Fitting a nanobody to the helices of an ABM domain protein

A helical surface that mixes oily side chains with acidic ones sets a binder a chemical problem: how to cover the nonpolar patches without stranding a charge away from water or a partner. The surface here belongs to an ABM domain-containing protein from Pseudomonadota, and the binder is a nanobody. All structures and outcomes below are computed, and none has been confirmed by experiment.

Target sequence: MQSEQVYWVFTVTVDQMDKFTPLIPKLVAETEKEPGALQFEFNIADDQKTVDIFERYSDSKAALFHQAESFVPLSEEFFAVAKLTRWVIYGTPSDEFKKANADFHPIYMTRTDGFVR

Starting nanobody: QVQLVESGGGVVQTGDSLMLSCTVSGHTFSSYAVGWFRQTPRKQREFVAAITWTGVLKIYGNSVKGRFTVSRDNAKNMVYLRMNSLKPEDTAVYFCAVAGASWFKLVKEKYYDYWGQGTQVTVSS

Predicted complex (target, then binder):
Amino acid sequence: MQSEQVYWVFTVTVDQMDKFTPLIPKLVAETEKEPGALQFEFNIADDQKTVDIFERYSDSKAALFHQAESFVPLSEEFFAVAKLTRWVIYGTPSDEFKKANADFHPIYMTRTDGFVR
Amino acid sequence: QVQLVESGGGVVQTGDSLMLSCTVSGHTFSSYAVGWFRQTPRKQREFVAAITWTGVLKIYGNSVKGRFTVSRDNAKNMVYLRMNSLKPEDTAVYFCAVAGASWFKLVKEKYYDYWGQGTQVTVSS
């Protein structure tokens, strides 16, 4: 249930917004097909260059599925026009998820207190 | 320093299954992702499948999703490609290759450092 969820903010700086913008609906459409993808949102900052992608998956297996099935096919085009600047991961990522993504050097955080209604 | 040898190719019928093996020799096998590519005489190499060095992430080309499975046995320095429901369009020379690149780059042949000699798979009607 929620105790298995993995969720994160993936922040990029976009070099060519006109080439980045068409990727957004493509990624959203593919990700929406995934039963384990619970949240997938692109948010563009006022500077028109910084983009936060909010993502939530039912568990680590669902997160890995998303990476392999929806992101990889567009990943070269994505990273040609955007640079990862920060990736902060919450929830309960598995050891396997952490190993698969170690090269991105994400920041893992554990909730110490708080609630979600 | 890294050598790759593919095996298991051959002639099969449409609908058959076949398993290819890739033996990777060298002291750094566990540090590499392994990819499978295929080539017909008139085309560039096509990405087939890849598996990350941990074995956790497996990536498939669109033409083979649901039919092919990649796996690895790090104790034996081997990677496998199980090909089910083979079609004449799967006829090609199949190559294994290794990369130290991040998993999102594994669909592109240019990121692979060492390549095998290839094994022929022929699927008859």

Numbering runs sequentially along each chain, with no antibody scheme. Changes are always in the binder, and each mutant is built on and compared with the reference, the best design so far.

At the start, the binder's CDR2 loop lays L57 against target L64 and A68, and I59 against target V72. In CDR3, W103 meets target Q67, F71, V72 and F104 and hydrogen bonds to N101, while the binder's own F104 touches target S75, F79 and F104. Binder K108 and K110 form salt bridges with target E76, and framework K65 with target E69.

What does L57W/S102N do? The modelled interface deteriorates, and the starting design remains the reference. The mutant has no reliable pose, so its contacts cannot be read. Tryptophan may be too bulky for the spot leucine fills beside target L64 and A68, though the change at binder S102, which only grazes target D103, could contribute.

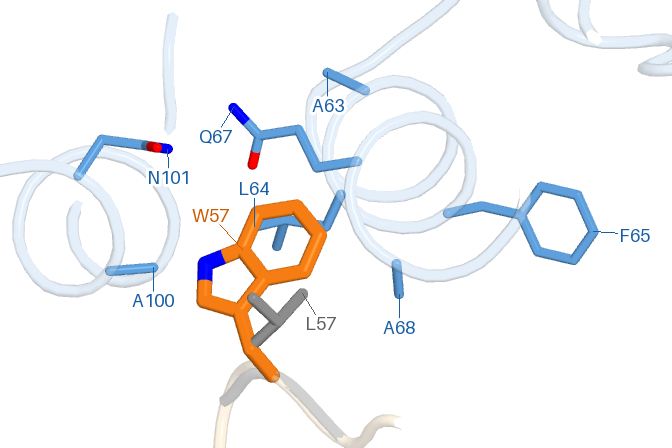
L57W laid onto the reference pose near target L64, Q67 and A68, with the old side chain gray, the new one orange and target residues blue. The close-ups each come from a single predicted structure, whose polar contacts are dashed; the discussion ignores those that don't recur across predictions.

How does L57V/S102K/W103Y compare? It is less likely to bind, by the model, which cannot place it with confidence. Valine shortens the reach toward target L64 and A68, and tyrosine offers less ring surface than tryptophan to target F71 and V72. Either loss, or the added lysine charge, could be responsible.

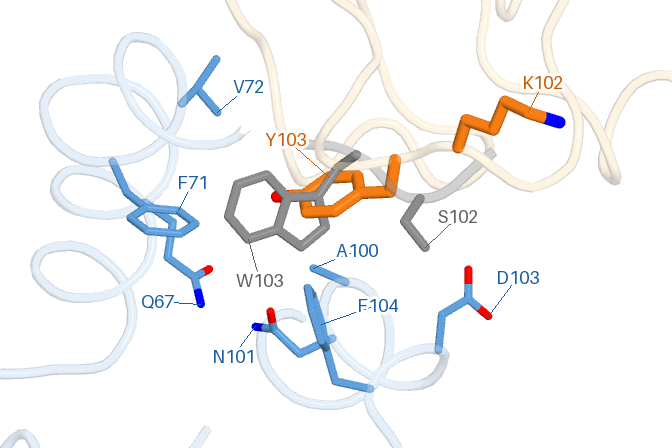
W103Y and S102K laid onto the reference pose near target F71, V72, N101 and D103.

What follows from W53Y/I59E? The pair is predicted to destabilize the complex, and the pose becomes uncertain. Binder W53 hardly touches target K99, whereas I59 rests on target V72. Putting a carboxylate against that nonpolar side chain seems the likelier cost.

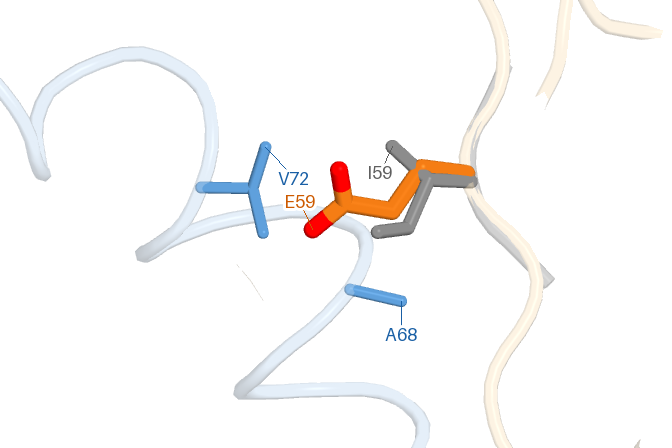
I59E laid onto the reference pose beside target A68 and V72.

How does L57S/F104I fare? It is expected to be a weaker binder, and no dependable pose emerges. Serine gives up the hydrocarbon that covered target L64 and A68, while isoleucine replaces the ring lying against target F79 and F104. This mutant cannot separate the two effects.

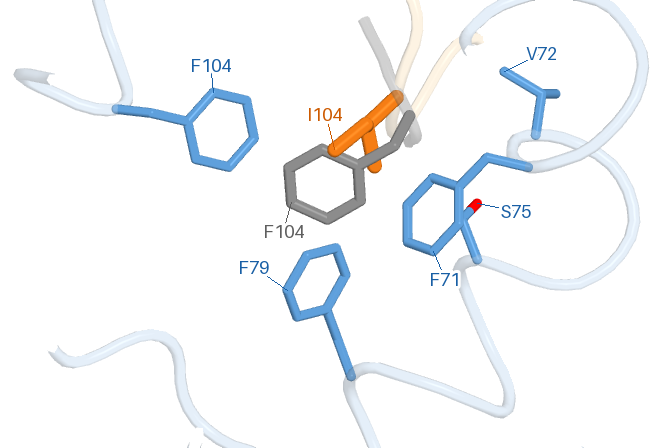
F104I among target F71, S75, F79 and F104.

What is the effect of L57M/K108N? The modelled interface improves, and this mutant becomes the reference. Methionine keeps leucine's contacts with target L64 and A68 and also reaches Q67, plausibly because its unbranched chain can bend along the helix. Asparagine trades the salt bridge with target E76 for a hydrogen bond and still lies against that residue. Binder W103 also gains a hydrogen bond to the backbone of target A100. Neither change can claim the credit alone.

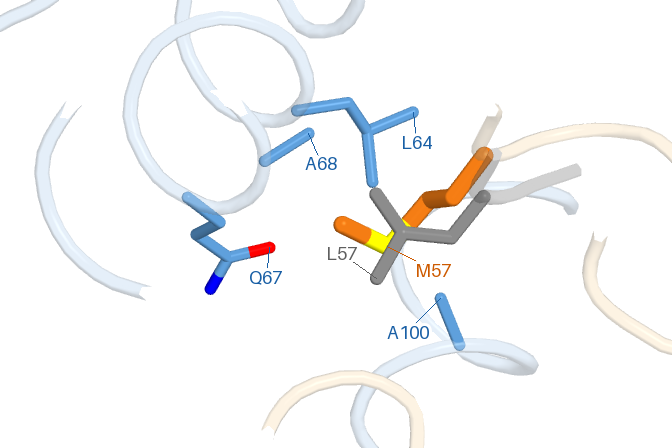
L57M beside target L64, Q67, A68 and A100.

What happens with S31T/W53N/V107M? The model finds it far more likely to bind, and all three changes are carried forward. Binder positions 31 and 53 make no lasting contact with the target before or after. At 107, valine touches target V72, and the longer methionine spans both V72 and P73. Elsewhere, binder K65 now lies against target E69, and K110 regains its salt bridge with E76. Wider nonpolar coverage is a reasonable explanation, though the other two changes may act indirectly.

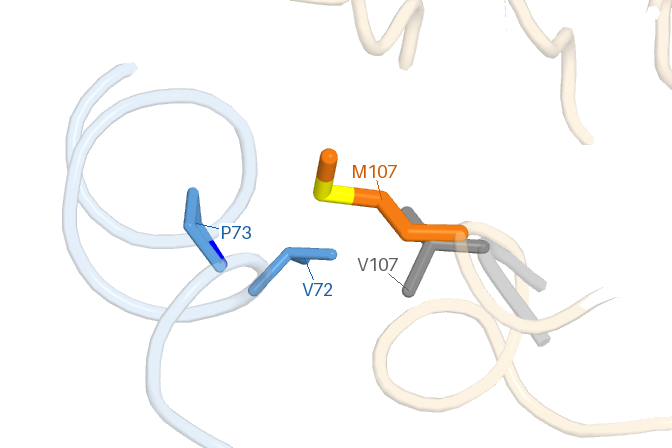
V107M beside target V72 and P73.

Where does G55A/W103R/F104Y lead? The modelled interface deteriorates sharply, leaving no trustworthy pose. Arginine brings a charge to where tryptophan lay against target F71, V72 and F104, probably a poor exchange. The added hydroxyl at binder 104 or lost backbone freedom at G55, which has no steady target contact, might also matter.

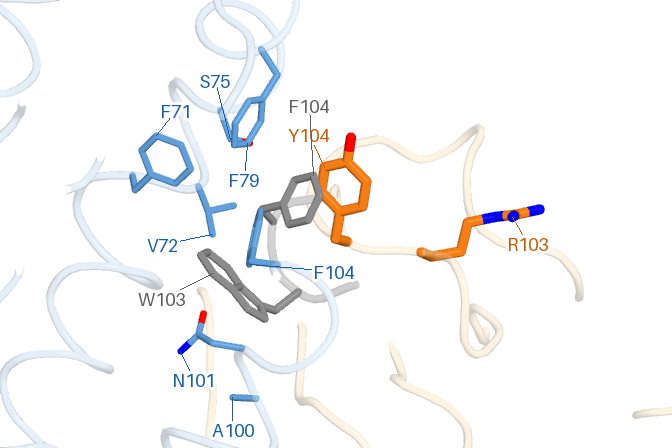
F104Y and W103R laid onto the reference pose near target F71, V72, F79 and F104.

What about F104Y/N108R/Y111G? This mutant is expected to be a weaker binder than the reference. Tyrosine preserves phenylalanine's contacts with target S75, F79 and F104, including the backbone hydrogen bond to S75, which suggests that it was not what cost the previous mutant its pose. Arginine forms a salt bridge with target E76, but the hydrogen bonds that binder N108 and Y111 made to E76 are gone, as is the packing of K65 on target E69. The new charge pair evidently does not offset the rest.

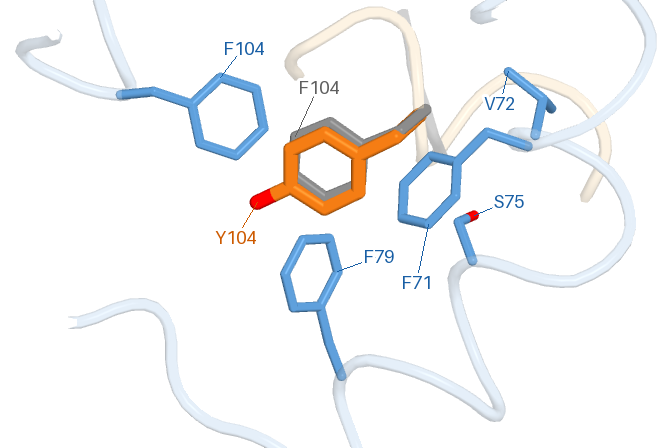
F104Y among target F71, S75, F79 and F104.

What comes of I59T/F104I? It is predicted to destabilize the complex greatly, and its placement is unresolved. In the reference, binder I59 covers target A68 and V72, a patch that the smaller, more polar threonine may suit poorly. Binder 104 loses its ring at the same time, so the cause is ambiguous.

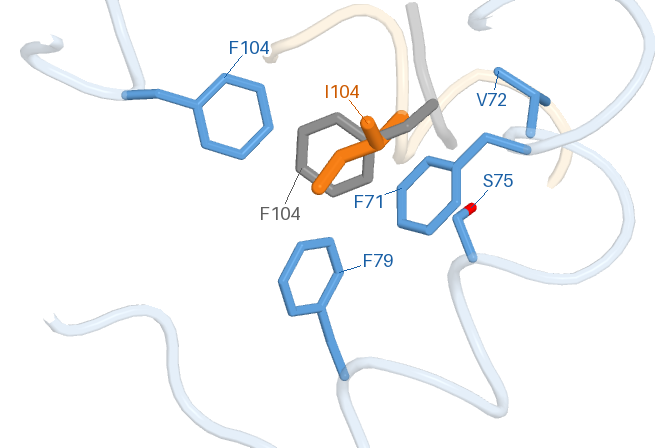
F104I with target F71, V72, S75 and F79 around it.

How does the model treat S102I/W103Q? It rates the mutant much less likely to bind and settles on no pose. Glutamine can donate a hydrogen bond, as tryptophan does to target A100, but has no broad face to lay on target F71 and V72. That probably outweighs the change at binder 102, which only brushes target D103.

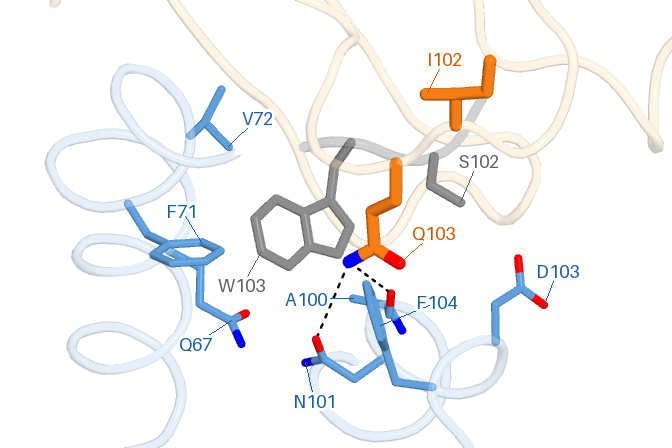
W103Q and S102I near target F71, V72, D103 and F104.

What does T54D/F104I yield? It is predicted to stabilize the complex and becomes the new reference. Isoleucine loses the backbone hydrogen bond to target S75 but still touches S75, F79 and F104, and adds F71. Binder K65 gains a hydrogen bond to the backbone of target E69, while W103 lets go of target F71 and K110 loses its salt bridge with E76. Binder 54 has no steady contact as either threonine or aspartate, so contacts do not explain its part.

An aromatic ring at binder 104 is therefore dispensable in this setting. The earlier F104I mutants may have suffered from L57S and I59T, or isoleucine may need D54 alongside it.

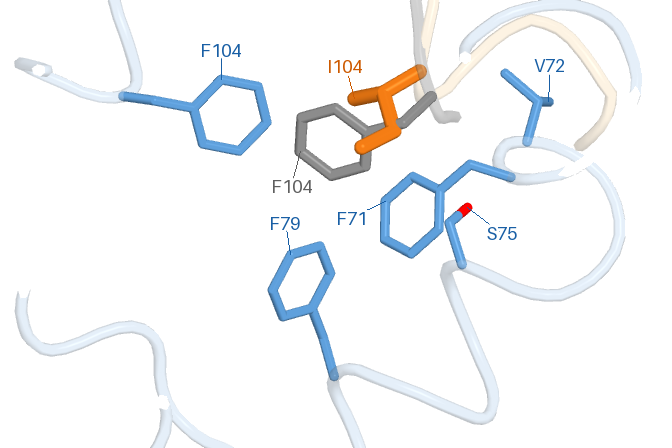
F104I set against target F71, S75, F79 and F104.

What results from W103M/I104V? A much weaker binder is expected, with no firm pose. Both new residues are nonpolar, but both are smaller. Methionine cannot donate tryptophan's side-chain hydrogen bond, and valine has less reach toward target F71, F79 and F104. Being hydrophobic is apparently not enough at this pair of positions.

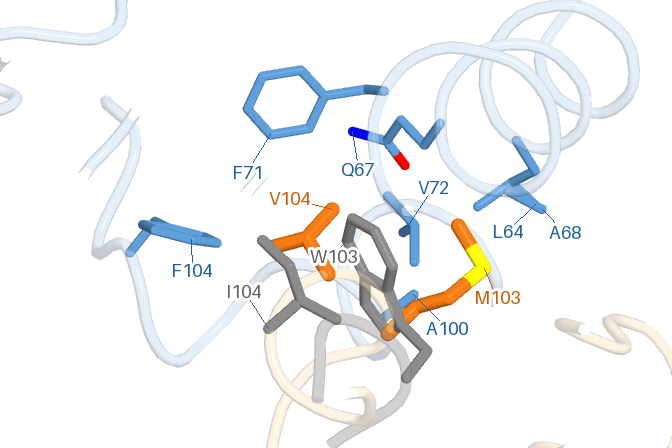
I104V and W103M near target Q67, F71, V72, A100 and F104.

How does I59G/W103V/I104N perform? The modelled interface deteriorates severely, and the binder cannot be positioned reliably. Glycine removes the side chain covering target A68 and V72, valine is far smaller than the tryptophan spanning target Q67, V72 and A100, and asparagine brings an amide to the target's phenylalanines. Any of these could account for the result.

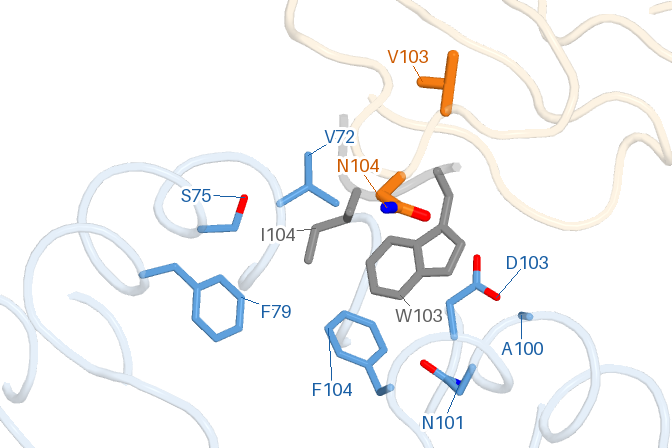
I104N and W103V laid onto the reference pose near target V72, S75, F79 and F104.

What is the outcome of W103Y/N108H? By the model, binding becomes far less likely, and the pose is again in doubt. Tyrosine is aromatic, but its hydroxyl sits differently from tryptophan's ring NH and may miss the backbone of target A100. Histidine may also fail to reproduce asparagine's hydrogen bond to target E76.

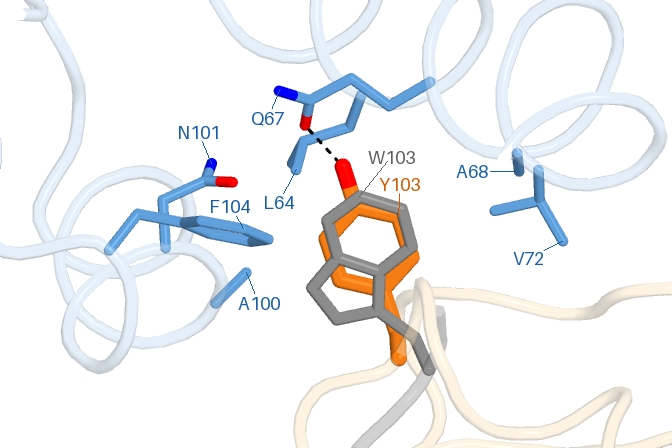
W103Y near target Q67, V72, A100 and F104.

And what does M57Y/M107Y do? It is predicted to destabilize the complex substantially, with no convincing pose. The methionines follow target L64, Q67 and A68 at one site and V72 and P73 at the other. Rigid rings may fit these surfaces less well, which would agree with the earlier L57W mutant.

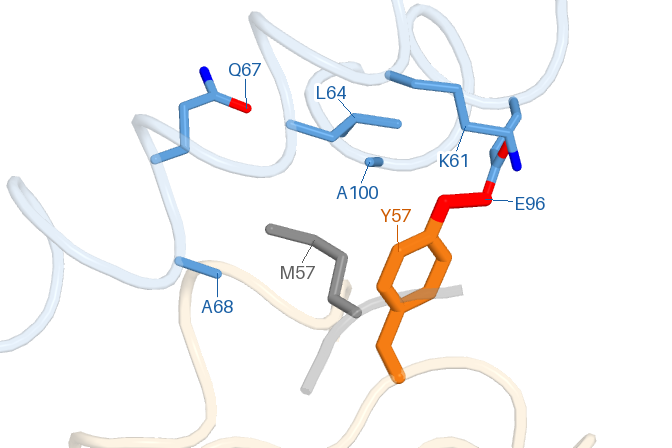
M57Y near target L64, Q67, A68 and E96.

The best design overall is thus the reference set by T54D/F104I, which carries S31T/W53N/T54D/L57M/F104I/V107M/K108N. Its interface is modelled with confidence, and it is expected to be a far stronger binder than the start.

Final nanobody: QVQLVESGGGVVQTGDSLMLSCTVSGHTFSTYAVGWFRQTPRKQREFVAAITNDGVMKIYGNSVKGRFTVSRDNAKNMVYLRMNSLKPEDTAVYFCAVAGASWIKLMNEKYYDYWGQGTQVTVSS

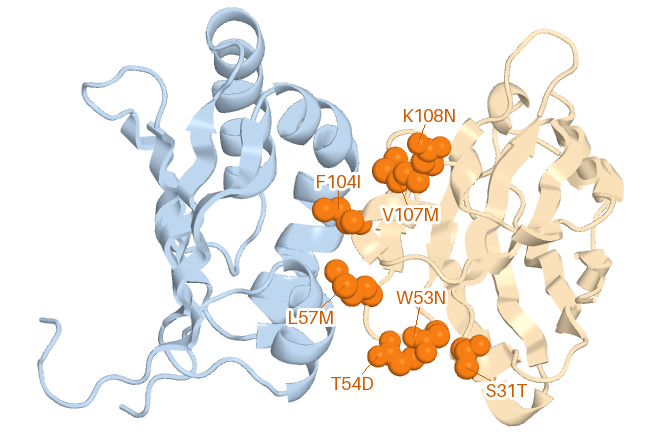
The final complex, with the target pale blue, the binder pale orange and the side chains that differ from the start as orange spheres.

For this target, the predictions favor well-fitted nonpolar side chains along the helices, with polar partners for the glutamates. Every change was tested in company, so the preference at each position is an inference. Tryptophan at binder 103 covers target Q67, V72 and A100 and hydrogen bonds to the A100 backbone, and every mutant replacing it lost its pose. Binder 104 suits a sizeable hydrophobic residue, isoleucine or phenylalanine, against target F79 and F104. Isoleucine at 59 covers target A68 and V72, while flexible methionines at 57 and 107 reach target L64, Q67 and A68, and V72 and P73, respectively. Binder V56 rests on target E96, K65 pairs with target E69, and a neutral asparagine at 108 serves target E76 without a salt bridge.

The predictions argue against replacing binder W103, putting short or aromatic residues at 57, making 59 small or polar, shrinking 104 below isoleucine, or giving up the hydrogen bonds to target E76 for a charge pair.